Side-chain changes in a nanobody designed against a DUF2110 family protein

The target is a DUF2110 family protein from the TACK group.

Target sequence: MDDKLTDQEVRIIVSKCVRKDAAVLDEISEREKVILYADSLDDLRNLLSSSGVKIISEHPLVKGIVVSGEREKILRLILNDIVKEFDLVRSVRGVEHGGGERSC

Starting nanobody, numbered sequentially along the chain: QVQLQESGGGLVQAGGSLRLSCAGSGRGLNILAMAWFRQAPGKEREFVSSINLRNGGTVYRDSVKGRFTIARDNAANAVYLQMNSLKPEDTAVYYCAAEAYSDSEQYWGQGTQVTVSS

A model of the two together, with the target as the first chain:
């Protein structure tokens, strides 16, 4: 757990989250889908092919790929220079009053 | 199964403006992104602009930057394209497209004609 991320790695991951909120680190899990963004969809696809995460969908319009997988694998992907930004992807079903749709 | 409906096309003089609208409907409203493409006669369909409906991020084709604006409409799963300073080379059929983040398919509207006269 603490062995996996240095202070610098935490800063890198938070900087790639759109909202730059360190709480995102606790929310990355196998139960959550993550969209990874890159400058090149081809490069991102190649990175993901050997990563051990599941590709859920590819999105050329935003140069992003939605994935799910083990937390450690997702964090390692986010640290890779090919991944420029990421966001947590949640169902857009019914927002309760005061309910929190979470985004990075 | 997302269905898209474009509107707002027409004939306009060079230098003029038009606003195109696209509304999405259907079950499973998990749309990640919406976009505009265009196709002139005898040419390949080309990307114009996109918006990420989750984070608001936009992308524009270089030739329309500063002239066109894509934005989310008030209704869920709807966008508009504000087209200013129109040029004859903007003449095309404009198509709305969408991507849902639960699959890799793109969904397409029927298109709306934009004609810019000199």
């Amino acid at each position: 757990m603490d062995d996996k991320l240095t202070d610098q790695e935490v800063r890198i991951i938070v900087s790639k989250c759109v909202r730059k909120d360190a709480a995102v680190l606790d929310e990355i899990s196998e139960r959550e889908k993550v969209i990874l963004y890159a400058d090149s969809l081809d490069d991102l696809r190649n990175l993901l092919s050997s990563s051990g995460v599941k590709i859920i969908s590819e999105h050329p319009l935003v140069k992003g790929i939605v994935v799910s997988g083990e937390r450690e694998k997702i964090l390692r992907l986010i640290l890779n220079d090919i991944v420029k930004e990421f966001d947590l992807v949640r169902s857009v079903r019914g927002v309760e009053h005061g309910g929190g749709e979470r985004s990075c | 199964q997302v269905q898209l409906q474009e509107s707002g096309g027409g004939l306009v003089q060079a230098g003029g403006s038009l606003r195109l609208s696209c509304a999405g409907s259907g079950r499973g409203l998990n749309i990640l992104a919406m976009a505009w493409f265009r196709q002139a006669p005898g040419k390949e369909r080309e990307f114009v602009s996109s918006i990420n409906l989750r984070n608001g991020g936009t992308v524009y084709r270089d030739s329309v930057k500063g002239r066109f604006t894509i934005a989310r409409d008030n209704a869920a799963n709807a966008v508009y394209l504000q087209m200013n300073s129109l040029k004859p080379e903007d003449t095309a059929v404009y198509y709305c497209a969408a991507e849902a983040y639960s699959d890799s398919e793109q969904y397409w509207g029927q298109g709306t004609q934009v004609t810019v006269s000199s």

All structures and binding effects described here are computed, and none is measured.

The first variant carries Y101I in CDR3, where the binder's Tyr101 rests against target Val89 and makes a backbone hydrogen bond to target Ser57. Compared with the starting design, it produces tighter predicted binding and becomes the parent, the design on which further changes are made. Ile101 keeps these contacts and adds a backbone hydrogen bond to target His59. A compact, branched side chain may fit beside the valine better and let the backbone settle closer.

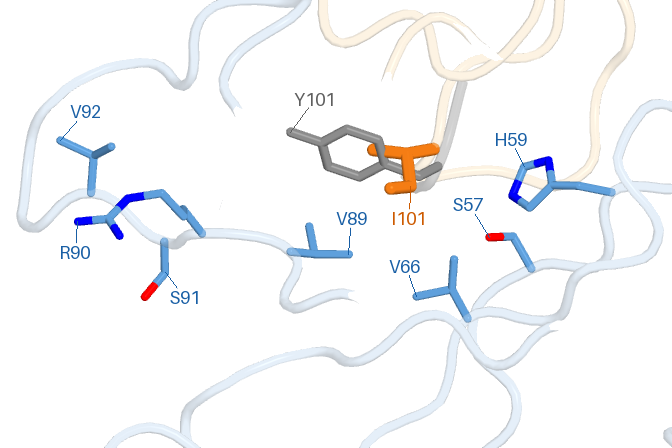
Y101I near target Ser57, His59 and Val89, with the old side chain gray, the new one orange and target residues blue. In every panel, a dashed line is a polar contact in that particular model; the discussion ignores those that don't recur across predictions.

L29Y replaces a CDR1 leucine whose backbone hydrogen-bonds to that of target Gly99. The change has a neutral influence on predicted binding, and the parent is retained. Tyr29 makes no lasting contact with the target, which suggests that the original bond contributes little.

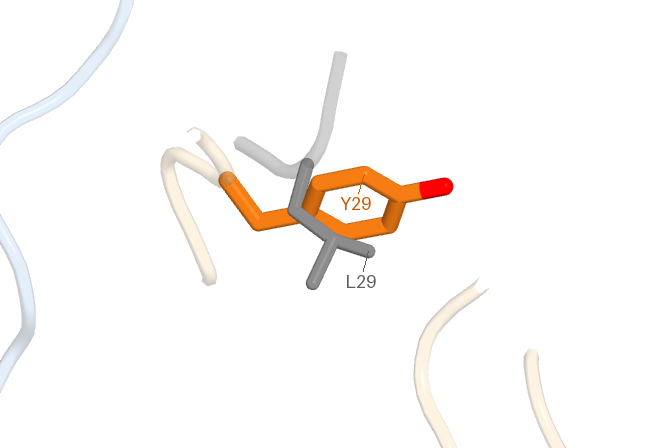
L29Y, with no target residue near enough to be drawn.

R27Y, also in CDR1, replaces an arginine that forms a salt bridge with target Glu96. Predicted affinity is essentially unchanged, so Arg27 stays. The binder shifts its pose, and Tyr27 finds no stable partner. The salt bridge appears dispensable, as solvent-exposed charge pairs often are.

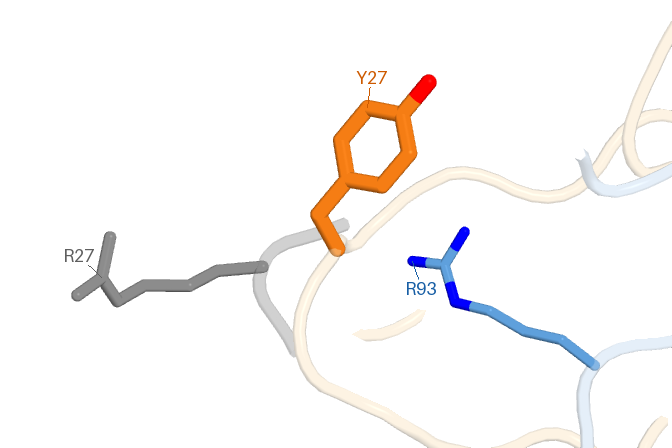
R27Y near target Arg93, with the parent laid onto the variant's pose.

L32Y enlarges a CDR1 residue that sits against target Ile35, His59 and Val62. It renders the binder far less potent at binding in the prediction and is dropped. No reliable bound arrangement emerges. The largely nonpolar space that holds leucine is probably too tight for a rigid ring with a hydroxyl group.

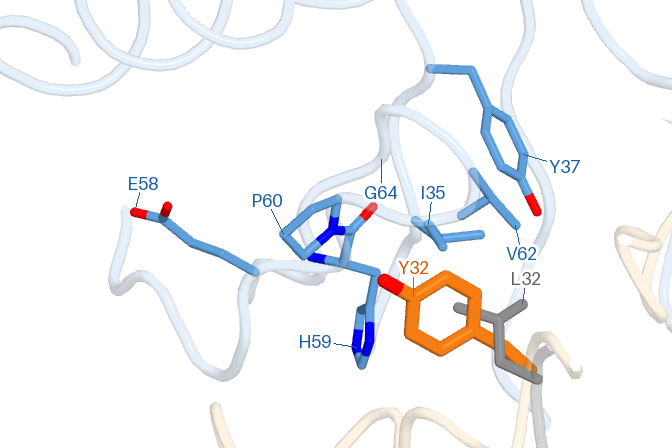
L32Y laid onto the parent's pose, near target Ile35, His59 and Val62.

N52S shortens the CDR2 asparagine that hydrogen-bonds to target Tyr37 and touches target Val62. With this change, affinity is expected to fall sharply, and Asn52 is kept. The variant cannot be placed on the target with confidence. Serine can also form hydrogen bonds, but it may lack the reach to engage the tyrosine while covering the valine.

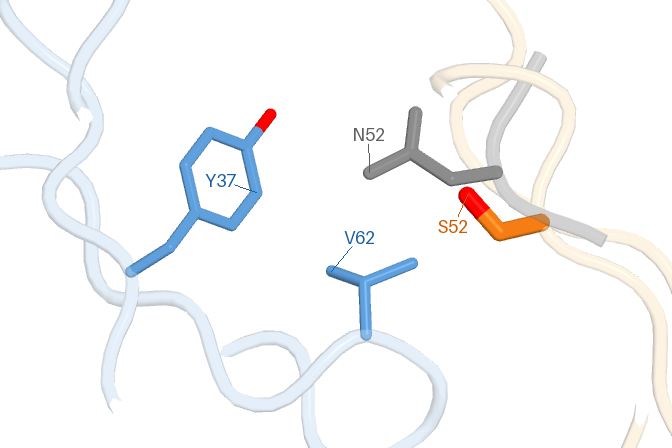
N52S beside target Tyr37 and Val62.

E99Q alters a CDR3 glutamate that lies against target His59 and Leu61, hydrogen-bonding to the histidine and to the leucine's backbone. What it does is greatly reduce predicted binding, so Glu99 remains. The binding mode becomes uncertain. Because glutamine is nearly the same size, the likely cause is the loss of negative charge or the replacement of an accepting oxygen with a donating amide group.

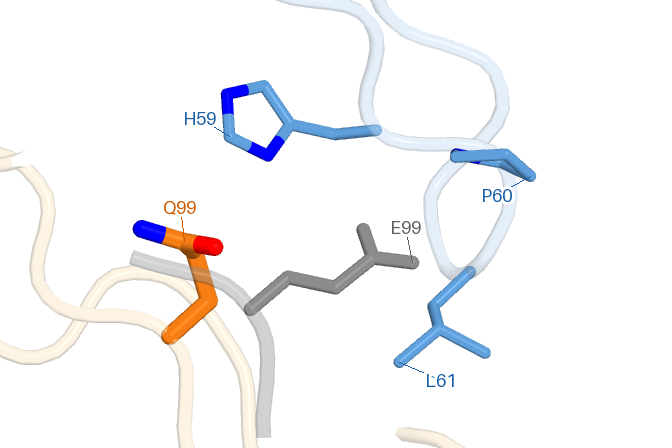
E99Q beside target His59, Pro60 and Leu61.

S104F replaces a CDR3 serine that hydrogen-bonds to the backbone of target Glu58. Relative to the parent, it gives much looser modelled binding and is discarded. No dependable pose is found. Phenylalanine has no hydroxyl to offer, and its ring may crowd the target strand.

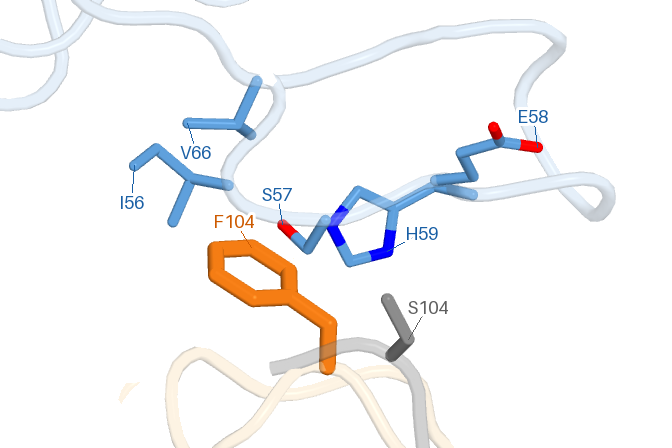
S104F laid onto the parent's pose, near target Ser57, Glu58 and His59.

I101K changes the binder isoleucine that contacts target Val89 and bonds through its backbone to target Ser57 and His59. It strongly disfavors binding in the model, and Ile101 is retained. The variant has no well-defined position on the target, plausibly because a charged side chain is costly to bury against a nonpolar surface.

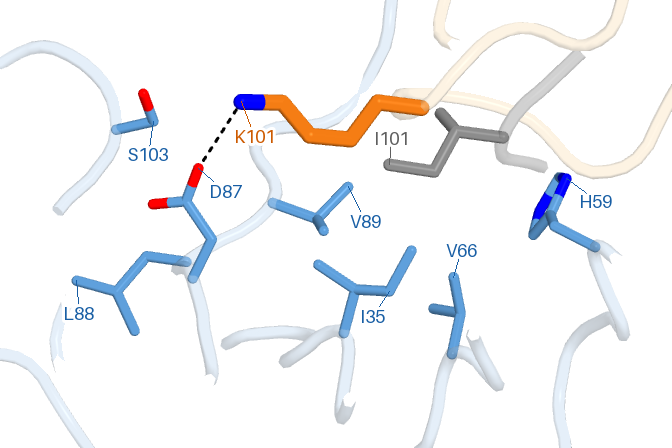
I101K near target Ile35, His59, Val66 and Val89.

N55S shortens a CDR2 asparagine that hydrogen-bonds to target Glu85. Computed affinity after the change is about the same, and the parent stands. The pose shifts, and Ser55 touches target Val18 instead. Either the new contact offsets the lost bond or neither matters much.

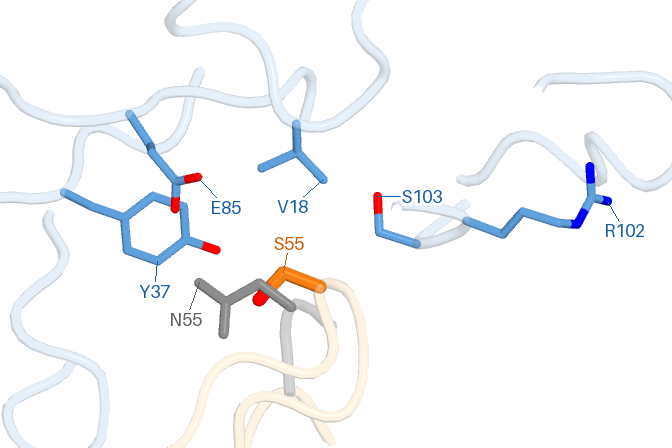
N55S near target Val18, Tyr37 and Glu85.

N52Y puts an aromatic ring in place of the binder asparagine that engages target Tyr37 and Val62. It is predicted to make the binder much less potent and is not carried forward. No convincing complex results. Since both a smaller and a larger polar residue fare badly, the site seems to require the length and bonding geometry of asparagine.

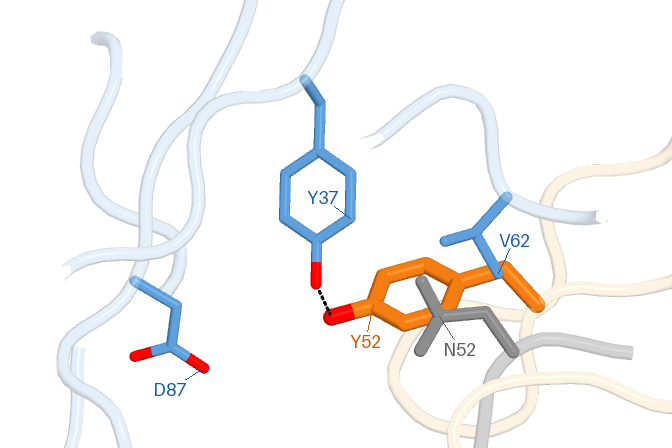
N52Y beside target Tyr37, Val62 and Asp87.

S102G removes the side chain of a CDR3 serine that only grazes target Ser57. Affinity is expected to increase, and this variant, which also carries Y101I, becomes the parent. The backbone of Gly102 hydrogen-bonds to target His59, while the binder's Ile101 gives up its bond to that residue. This exchange alone does not explain the gain, but glycine may let the loop adopt a less strained shape.

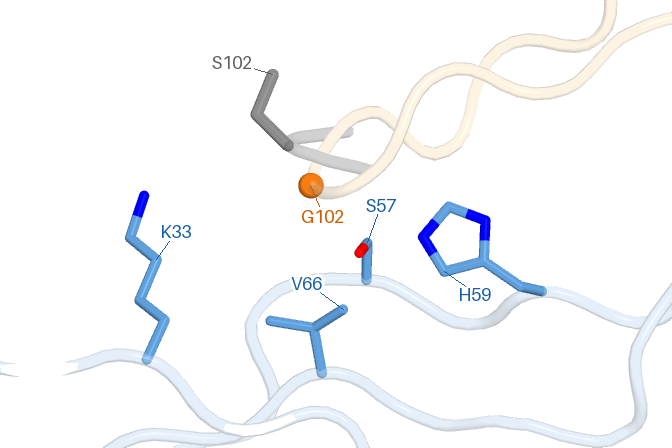
S102G near target Ser57, His59 and Val66.

A33M lengthens a CDR1 alanine in contact with target Leu61. Its effect is to cut predicted binding severely, so Ala33 stays. The variant yields no trustworthy pose. Target Leu61 also meets the binder's Ala35, Phe37 and Glu99, and methionine probably intrudes on the space it occupies among them.

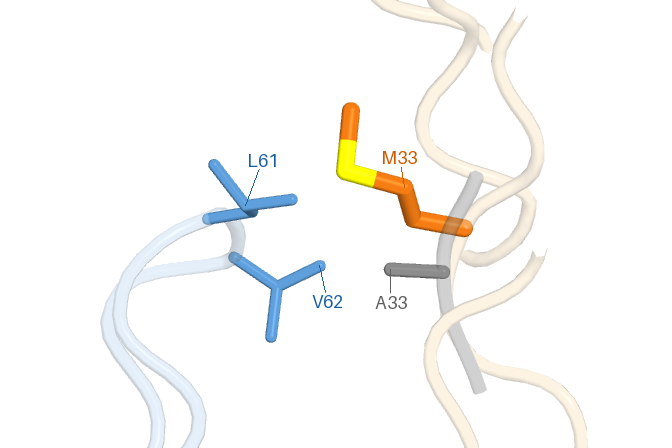
A33M beside target Leu61 and Val62.

G102R introduces a long, charged side chain at the binder glycine whose backbone bonds to target His59. Against the parent it produces looser predicted binding, and Gly102 is kept. Arg102 forms a salt bridge with target Glu101 and a hydrogen bond to the backbone of target Arg90, but lies close to the positive charge of target Lys33. The binder's Asn30 also meets target Glu101, and its Ile101 regains backbone bonds to target Ser57 and His59. Charge repulsion and the loss of glycine's flexibility may outweigh these additions.

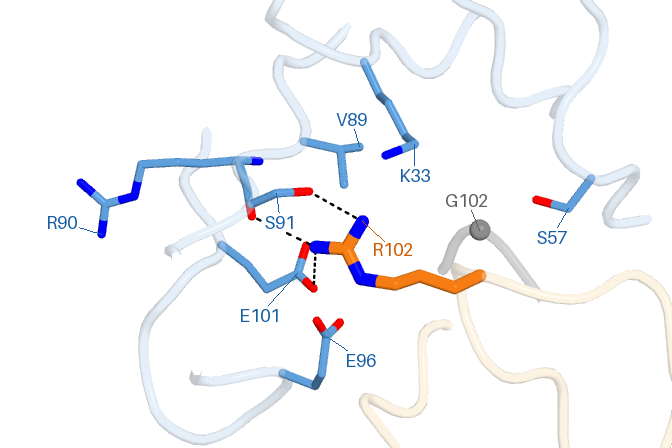
G102R near target Lys33, Arg90 and Glu101.

L32D places an acid where the binder's leucine contacts target Ile35, His59 and Val62. The change heavily disfavors modelled binding and is set aside. The bound arrangement is again unresolved. Aspartate would bring charge into a nonpolar site, and together with L32Y the result suggests that both the size and the hydrophobicity of leucine matter.

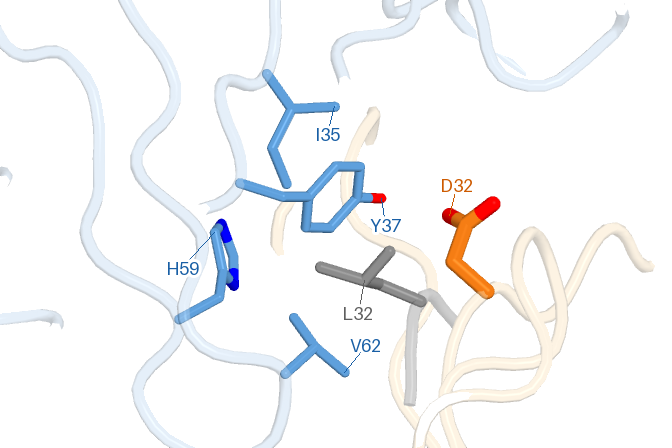
L32D among target Ile35, Tyr37, His59 and Val62.

D103Q neutralizes a CDR3 aspartate that makes only faint contact with target Ser57 and His59. Predicted affinity is effectively unchanged, and Asp103 remains. Gln103 is just as loosely engaged, consistent with a position that contributes little. Elsewhere, the binder's Arg54 comes against the similarly charged target Arg102, with no evident net cost.

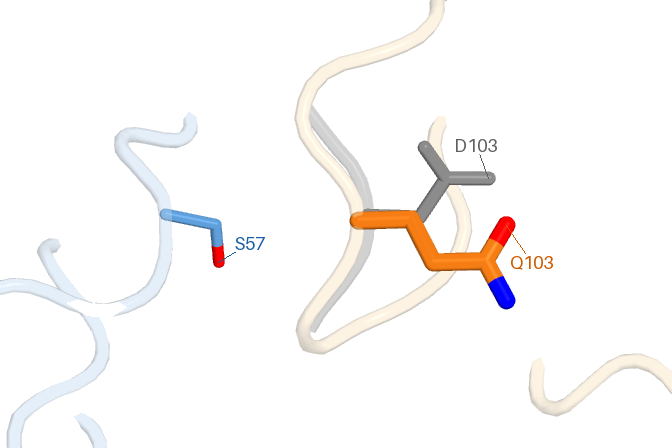
D103Q near target Ser57.

I101Y restores the original tyrosine, now alongside Gly102, in place of the binder isoleucine that contacts target Val89. It leaves the binder far less potent in the prediction, so Ile101 stays. Tyr101 touches target Val66 and Val89, but hydrogen bonds are lost from binder Asn55 to target Glu85 and from binder Gly102 to target His59. In agreement with the first variant, the bulky ring probably keeps the loop from seating well.

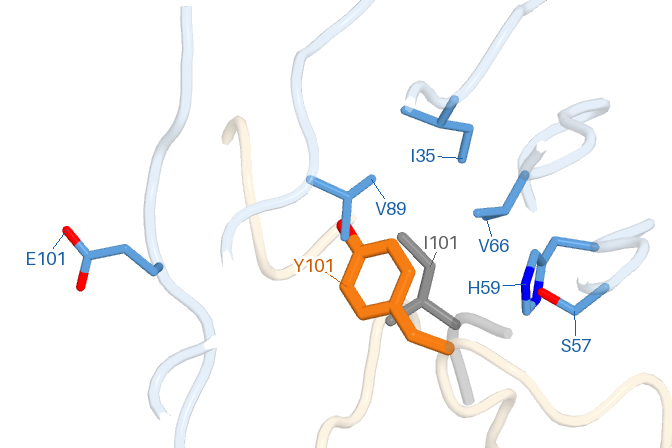
I101Y near target His59, Val66 and Val89.

R54F replaces a CDR2 arginine that forms a salt bridge with target Asp87, hydrogen-bonds to the backbone of target Leu88 and touches target Glu101. With this change, affinity is predicted to rise, and the variant becomes the parent. Phe54 lies against target Ile35 and Val89. Covering this nonpolar surface is probably worth more than the arginine's polar contacts, which compete with water. The hydrogen bonds from binder Asn55 to target Glu85 and from binder Gly102 to target His59 disappear here too, so their loss is unlikely to explain the I101Y result by itself.

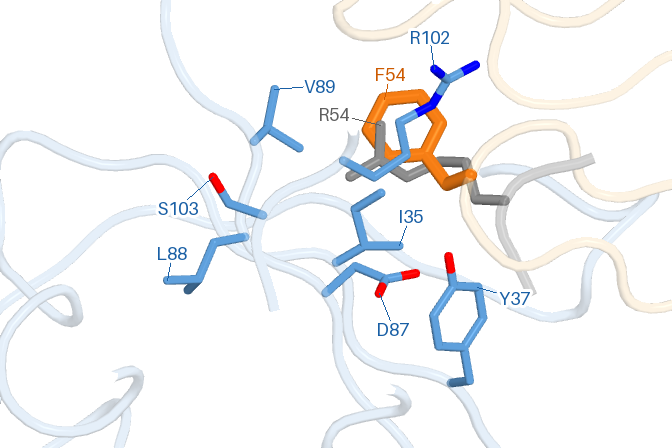
R54F near target Ile35, Asp87, Leu88 and Val89.

The best design combines Y101I, S102G and R54F. It is predicted to bind far better than the starting nanobody, and its interface is modelled with confidence.

Final sequence: QVQLQESGGGLVQAGGSLRLSCAGSGRGLNILAMAWFRQAPGKEREFVSSINLFNGGTVYRDSVKGRFTIARDNAANAVYLQMNSLKPEDTAVYYCAAEAIGDSEQYWGQGTQVTVSS

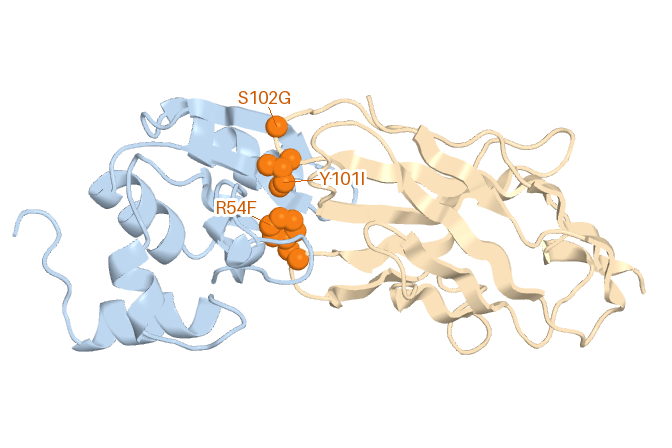
The final complex, with the target pale blue, the binder pale orange and the changed side chains as orange spheres.

For this target, the predictions favor well-fitted nonpolar side chains over the strand residues Ile35, Val66 and Val89. In the final binder, Ile101 contacts all of them, Phe54 covers Ile35 and Val89, and Leu32 spans target Ile35, His59 and Val62. Target Leu61 rests against the binder's Ala33, Ala35 and Phe37, and position 33 appears to need a small residue.

The favored polar contacts are from binder Glu99 to target His59 and the Leu61 backbone, from binder Asn52 to target Tyr37, and from binder Ser104 to the target Glu58 backbone. Glycine is preferred at binder position 102, where its backbone finally bonds to target Ser57. Binder positions 27, 29, 55 and 103 tolerate the changes tried, without predicted gain. The models argue against tyrosine or charge at binder positions 32 and 101, added bulk at 33, 102 and 104, resizing Asn52, and neutralizing Glu99.